An arginine juts from a helix at the rim of a largely hydrophobic patch on our target, large ribosomal subunit protein bL9 from the Parcubacteria group. Every structure and binding outcome here comes from computation, not measurement.

Target sequence: MKVILLKAVPKLGQIGEVKDVADGYARNYLLLNHLAALVTSSRLADLRAVVLKRERHSQDTDDSLAHAKKRLAGRRFEIKAKASEQGTLFAGVTNHAISAMLKAEGYIIQPAMIDLPHPLKHTGDHEVVIDFGSLGKATIIVEVGAIETI

Starting binder, an 87-residue minibinder: SALRRRLARIMRRVPSITDLDELRRLRKALRRLLREVERVEGGPARVEGGTIPDPAEKQIVLFQILQAILFVKEREDEVARARRAAQ

Computed backbone of the complex, before any changes:
Amino acid sequence: MKVILLKAVPKLGQIGEVKDVADGYARNYLLLNHLAALVTSSRLADLRAVVLKRERHSQDTDDSLAHAKKRLAGRRFEIKAKASEQGTLFAGVTNHAISAMLKAEGYIIQPAMIDLPHPLKHTGDHEVVIDFGSLGKATIIVEVGAIETI
Amino acid sequence: SALRRRLARIMRRVPSITDLDELRRLRKALRRLLREVERVEGGPARVEGGTIPDPAEKQIVLFQILQAILFVKEREDEVARARRAAQ
Repeated sequence: MKVILLKAVPKLGQIGEVKDVADGYARNYLLLNHLAALVTSSRLADLRAVVLKRERHSQDTDDSLAHAKKRLAGRRFEIKAKASEQGTLFAGVTNHAISAMLKAEGYIIQPAMIDLPHPLKHTGDHEVVIDFGSLGKATIIVEVGAIETI
Repeated sequence: SALRRRLARIMRRVPSITDLDELRRLRKALRRLLREVERVEGGPARVEGGTIPDPAEKQIVLFQILQAILFVKEREDEVARARRAAQ
């Protein structure tokens, strides 16, 4: 039985070596204890699928954040809030409110990513910076409108 | 074979690598070798790092490459998690 060593095995070999071993030794010790893997055609296909899945998962996460940054840059969003006749908000628009609005639009942007040290306090257009860390920053426009039409 | 020994040495080195860019370059190089070996048909063929004399050796080398790619990817994820935890 041919096996590839996943760990060093005393008196047999080192990690990454392929060894031809007795079937009982392989089945009852090496394979059972995860010290080696079978080298067969059916296991080759299984290993290929595992590798493919593992690589795609990591890339999809990175691509999703980069894609979101690109699609968000310069985009306009609206939030309705209660305001005075002069346009002062009774409760300011926080980074959590902006995060919730973006989630409703299909963007998973955590409140901590939104660079808003003070809540928005007036109706109108506001530039809001989203920090994607190593991917850089993107600016969106948040239009704050009054809840009720006069 | 020289190719099998090279692939085993790569797998042994991976646990000591802490540079994500080095790990990613290594995984890319292993994918290039995988594609090259996959194209080998039947008889003896030369690839990067050695010779594939027959279909049985081709199968063994494909296993080693795929296992090495998986080993590198698991190490990449481990190093990335450790960096996030330290921030």

Each round mutates the binder and is compared with the current lead, initially this starting design.

## Round 1

Q: What do Gln59→His, Leu62→Phe and Gln64→Trp do in helix 3?

A: The variant is predicted to bind far more weakly. The original glutamines hydrogen-bond to target Ser41 and the Gly16 backbone, while Leu62 touches target Leu44. Bulky rings may crowd this face, but no reliable placement emerges to show how.

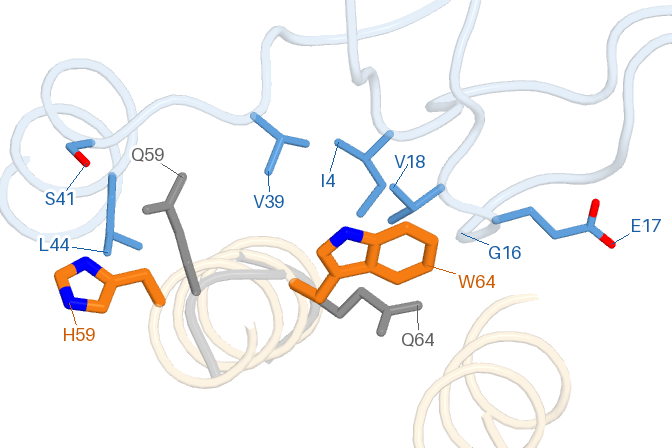
Gln59→His and Gln64→Trp overlaid on the earlier pose near Ser41 and Gly16, with old side chains gray, new ones orange and target residues blue. Each close-up shows one of several predicted models, with close polar atoms joined by dashes; only those that persist from model to model count as bonds in the text.

## Round 2

Q: How does Phe63→Arg fare in helix 3?

A: It comes out far behind in the prediction, with no dependable pose. Phe63 nestles among target Leu38, Val39, Arg43, Leu44 and Leu47. Burying a positive charge there, beside another arginine, is probably costly.

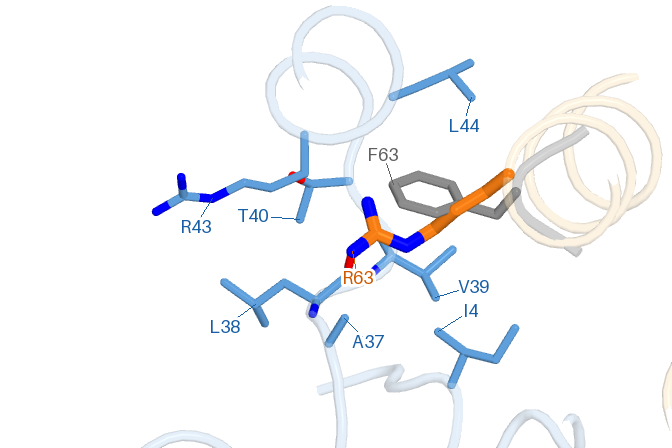
Phe63→Arg overlaid on the earlier pose near target Leu38, Arg43 and Leu44.

## Round 3

Q: What about Arg4→Val and Arg12→Ile in helix 1, with Arg27→His in helix 2?

A: Predicted binding is weaker. Val4 settles against target Val18, but Ile12 gives up a salt bridge to target Glu17, and His27 trades one with target Glu55 for a hydrogen bond. The lost charge pairs may outweigh the new packing.

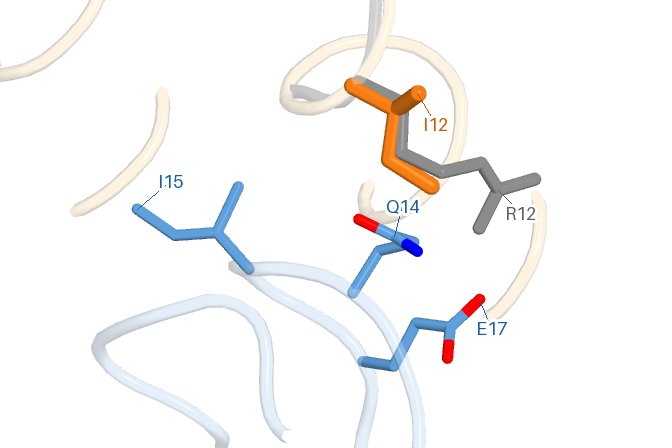
Arg12→Ile near target Gln14, Ile15 and Glu17, with the old binder overlaid on the new pose.

## Round 4

Q: What follows from Gln59→Arg, Leu66→Glu and Asp77→Trp in helix 3?

A: The design falls far behind in the prediction and cannot be placed reliably. Leu66 lies against target Leu44, Leu47, Arg48 and Val51, mostly greasy surroundings for a carboxylate. Also removed are the side chains bonding to target Ser41 and Arg54, so blame cannot be assigned.

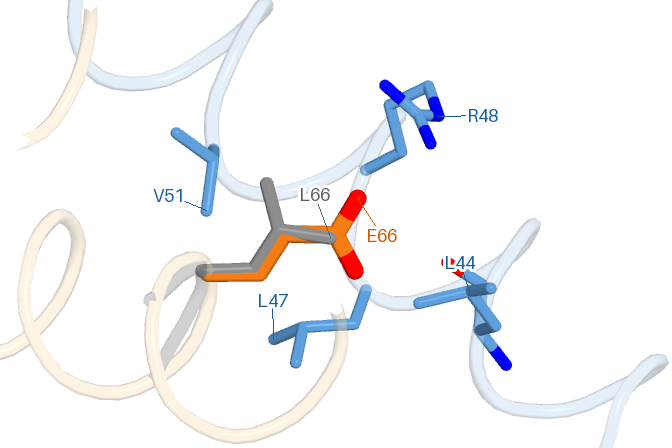
Leu66→Glu overlaid on the earlier pose near target Leu44, Leu47, Arg48 and Val51.

## Round 5

Q: How do Arg4→Asn, Arg27→Asp and Asp77→Met, one per helix, compare?

A: This variant is predicted to bind more weakly. Asn4 loses a marginal touch on target Val18, Asp27 loses the salt bridge to target Glu55, and Met77 only grazes target Arg54, which aspartate paired with. Poorer charge matching is a plausible cause.

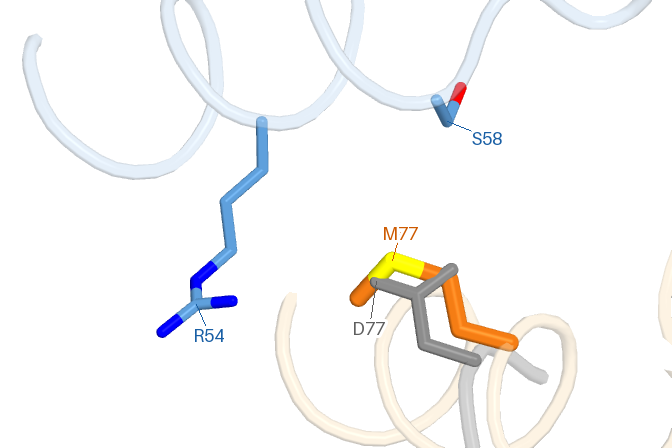
Asp77→Met near target Arg54 and Ser58.

## Round 6

Q: What happens with Met11→Ser in helix 1, plus Ile60→Tyr and Asp77→Glu in helix 3?

A: They come out behind in the prediction. Glu77 keeps the bridge to target Arg54, and Tyr60 adds contact with target Val39. However, little Ser11 gives up most of methionine's packing against target Ile15 and Gly16, and binder Gln64 loses its hydrogen bond. Either loss could matter.

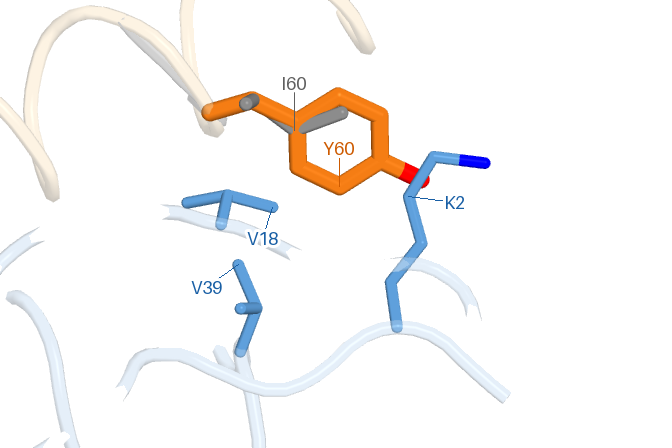
Ile60→Tyr near target Lys2, Val18 and Val39, with the old binder overlaid on the new pose.

## Round 7

Q: Next, Met11→Leu in helix 1, with Leu66→Thr and Asp77→Ala in helix 3?

A: Modelled binding is far weaker, and the pose is uncertain. Threonine may cover target Leu47 and Val51 poorly, alanine cannot pair with target Arg54, and leucine alters the shape facing target Ile15. Their effects cannot be separated.

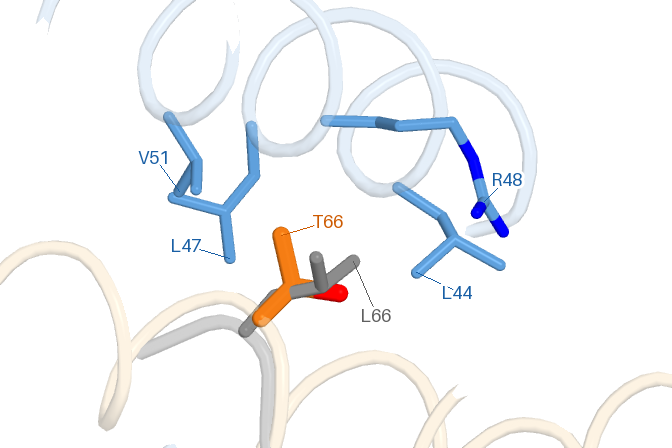
Leu66→Thr overlaid on the earlier pose near target Leu47 and Val51.

## Round 8

Q: What do Phe63→Met, Gln64→Met and Lys73→Phe bring to helix 3?

A: The variant is predicted to bind more tightly and becomes the current lead. Met63 keeps most of phenylalanine's neighbors. Met64 still touches target Ile4 and Val18, without glutamine's hydrogen bond. Phe73 gives up a hydrogen bond to target Ser58 but lies along Arg54, Glu55 and Ser58. Nonpolar packing may compensate, even as binder Arg12 and Arg27 lose their salt bridges.

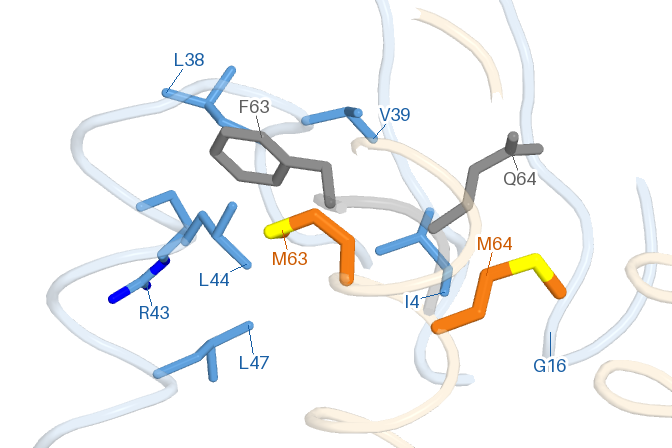
Phe63→Met and Gln64→Met near target Ile4, Val39, Leu44 and Leu47.

## Round 9

Q: Does Lys28→Arg in helix 2 matter?

A: The prediction is essentially unchanged, so the lead stays. Both side chains are positive, and neither holds a lasting contact with the target.

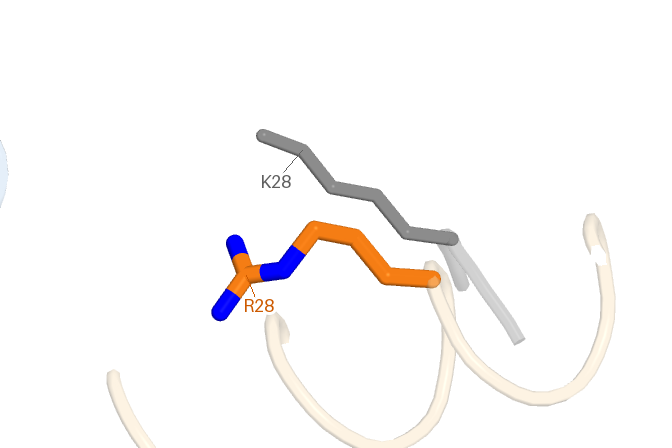
Lys28→Arg, with no target residue close enough to draw.

## Round 10

Q: And Lys28→Arg together with Arg31→Lys in helix 2 and Gln59→Ile in helix 3?

A: This set comes out ahead in the prediction and is carried forward. Lys31 preserves the bridge to target Glu55 and also rests against it. Ile59 replaces the hydrogen bond to target Ser41 with light contact around Val39 and Leu44. Arg28 stays clear of the target and made no difference alone, so the other mutations are likelier contributors.

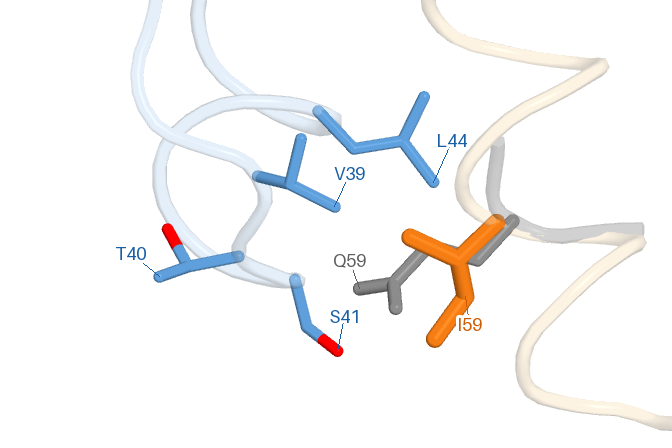
Gln59→Ile near target Val39, Ser41 and Leu44.

## Round 11

Q: What does Ile59→Glu do in helix 3?

A: It is predicted to bind more weakly. Glu59 restores a hydrogen bond to target Ser41, while binder Arg12 loses one to the target Ile15 backbone. The new bond may not repay stripping water from a charge near target Val39 and Leu44.

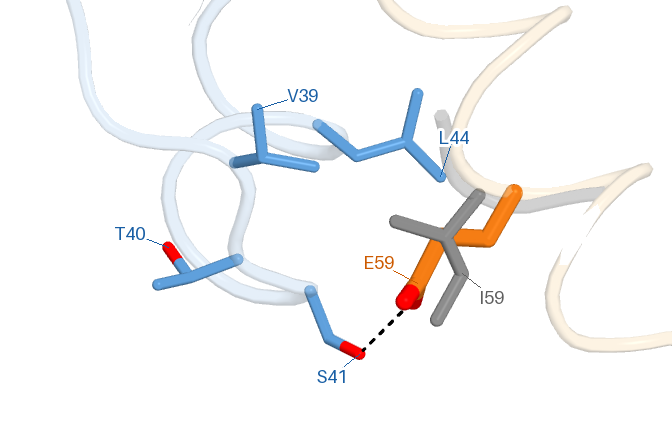
Ile59→Glu near target Val39, Ser41 and Leu44.

## Round 12

Q: How do Ile59→His, Met63→Tyr and Gln67→Phe fare in helix 3?

A: They land far behind in the prediction. His59 only skims target Leu44. Tyr63 adds hydrogen bonds to the target backbone at Thr40 and Leu44, and Phe67 reaches beyond target Leu6 to Ile4 and Leu47. These contacts do not explain the drop, though neighboring rings might strain the fit.

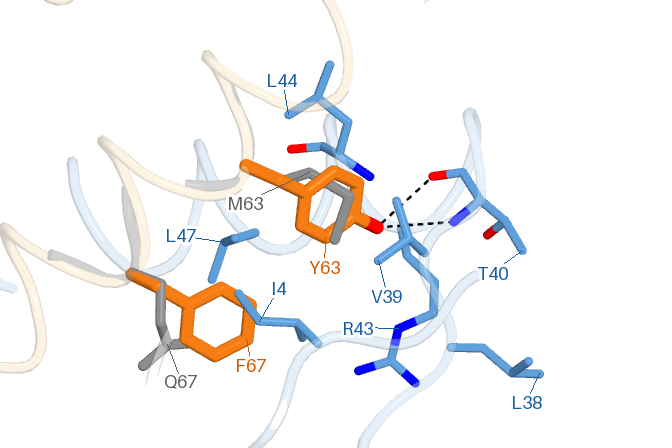
Met63→Tyr and Gln67→Phe near target Ile4, Thr40, Leu44 and Leu47.

## Round 13

Q: What about Gln87→Leu at the binder's tail?

A: Predicted binding stays about level, and the lead is kept. Glutamine's contact with target Ala112 disappears, suggesting that this peripheral touch contributes little.

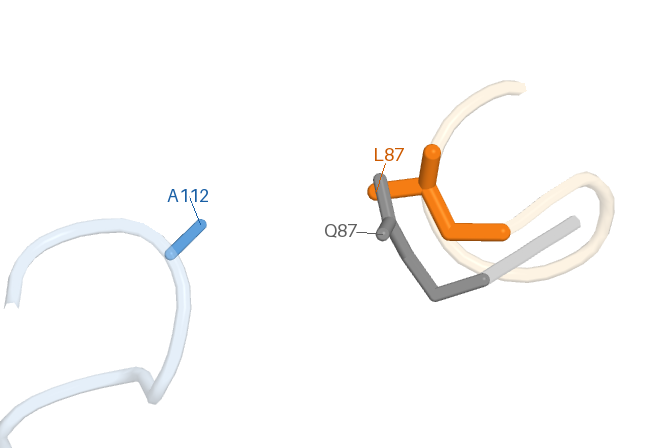
Gln87→Leu near target Ala112.

## Round 14

Q: Does Asp54→Asn in a binder loop change anything?

A: It roughly ties in the prediction and is not adopted. Neither side chain steadily engages the target, so the charge seems unimportant here.

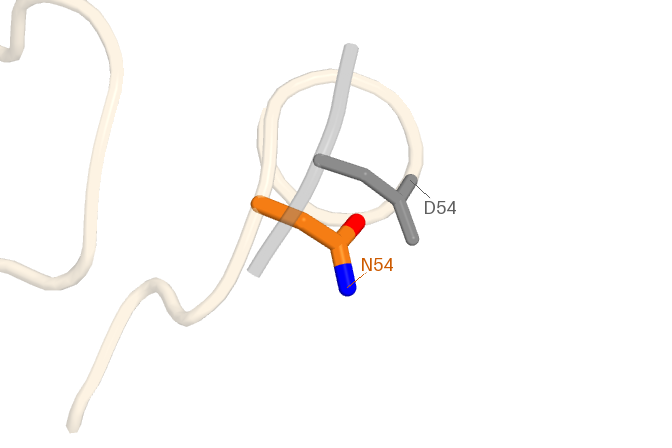
Asp54→Asn, with no target residue close enough to draw.

## Round 15

Q: What follows from Gln67→Ile in helix 3?

A: The design is predicted to bind more tightly and takes the lead. Glutamine touched only target Leu6, whereas isoleucine also meets Ile4, Ile15 and Leu47. A compact nonpolar side chain probably suits this hollow between the target's strands and helix.

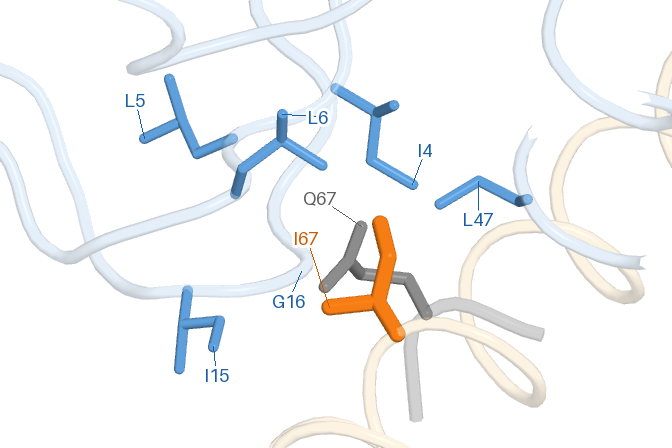
Gln67→Ile near target Ile4, Leu6, Ile15 and Leu47.

## Round 16

Q: How does Glu38→Met compare in helix 2?

A: The prediction hardly moves, so Glu38 stays. Methionine leans on target Arg48 instead of forming a salt bridge, apparently an even trade.

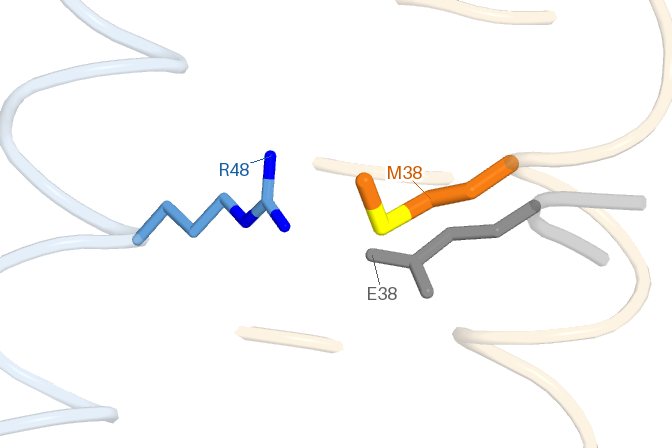
Glu38→Met beside target Arg48.

## What the target wants

The best design comes from round 15 and is predicted to bind far more tightly than the start. It carries Lys28→Arg, Arg31→Lys, Gln59→Ile, Phe63→Met, Gln64→Met, Gln67→Ile and Lys73→Phe.

Final sequence: SALRRRLARIMRRVPSITDLDELRRLRRALKRLLREVERVEGGPARVEGGTIPDPAEKIIVLMMILIAILFVFEREDEVARARRAAQ

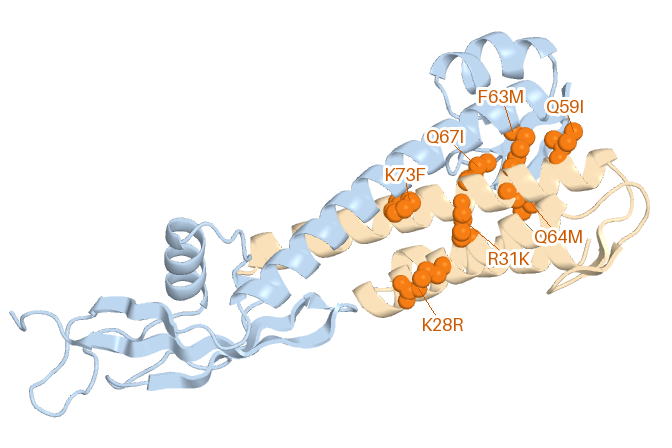
The final complex, with the target pale blue, the binder pale orange and mutated side chains as orange spheres.

The predictions favor a nonpolar face on binder helix 3. Met63, Leu66 and Ile67 cover the patch around target Ile4, Leu6, Leu44, Leu47 and Val51, flanked by binder Ile59, Ile60, Leu62, Met64 and Leu70. Binder Met11 and Phe71 cover target Ile15, and Phe73 lies along the target helix.

At the rim, the favored designs keep complementary charges: binder Lys31 for target Glu55, and binder Asp77 for target Arg54. Opposite target Arg48, glutamate and methionine fare alike.

The predictions argue against arginine at binder position 63 and glutamate at 59. Less certainly, since these came in groups, they disfavor polar residues at 66 and several new rings at once between 59 and 67.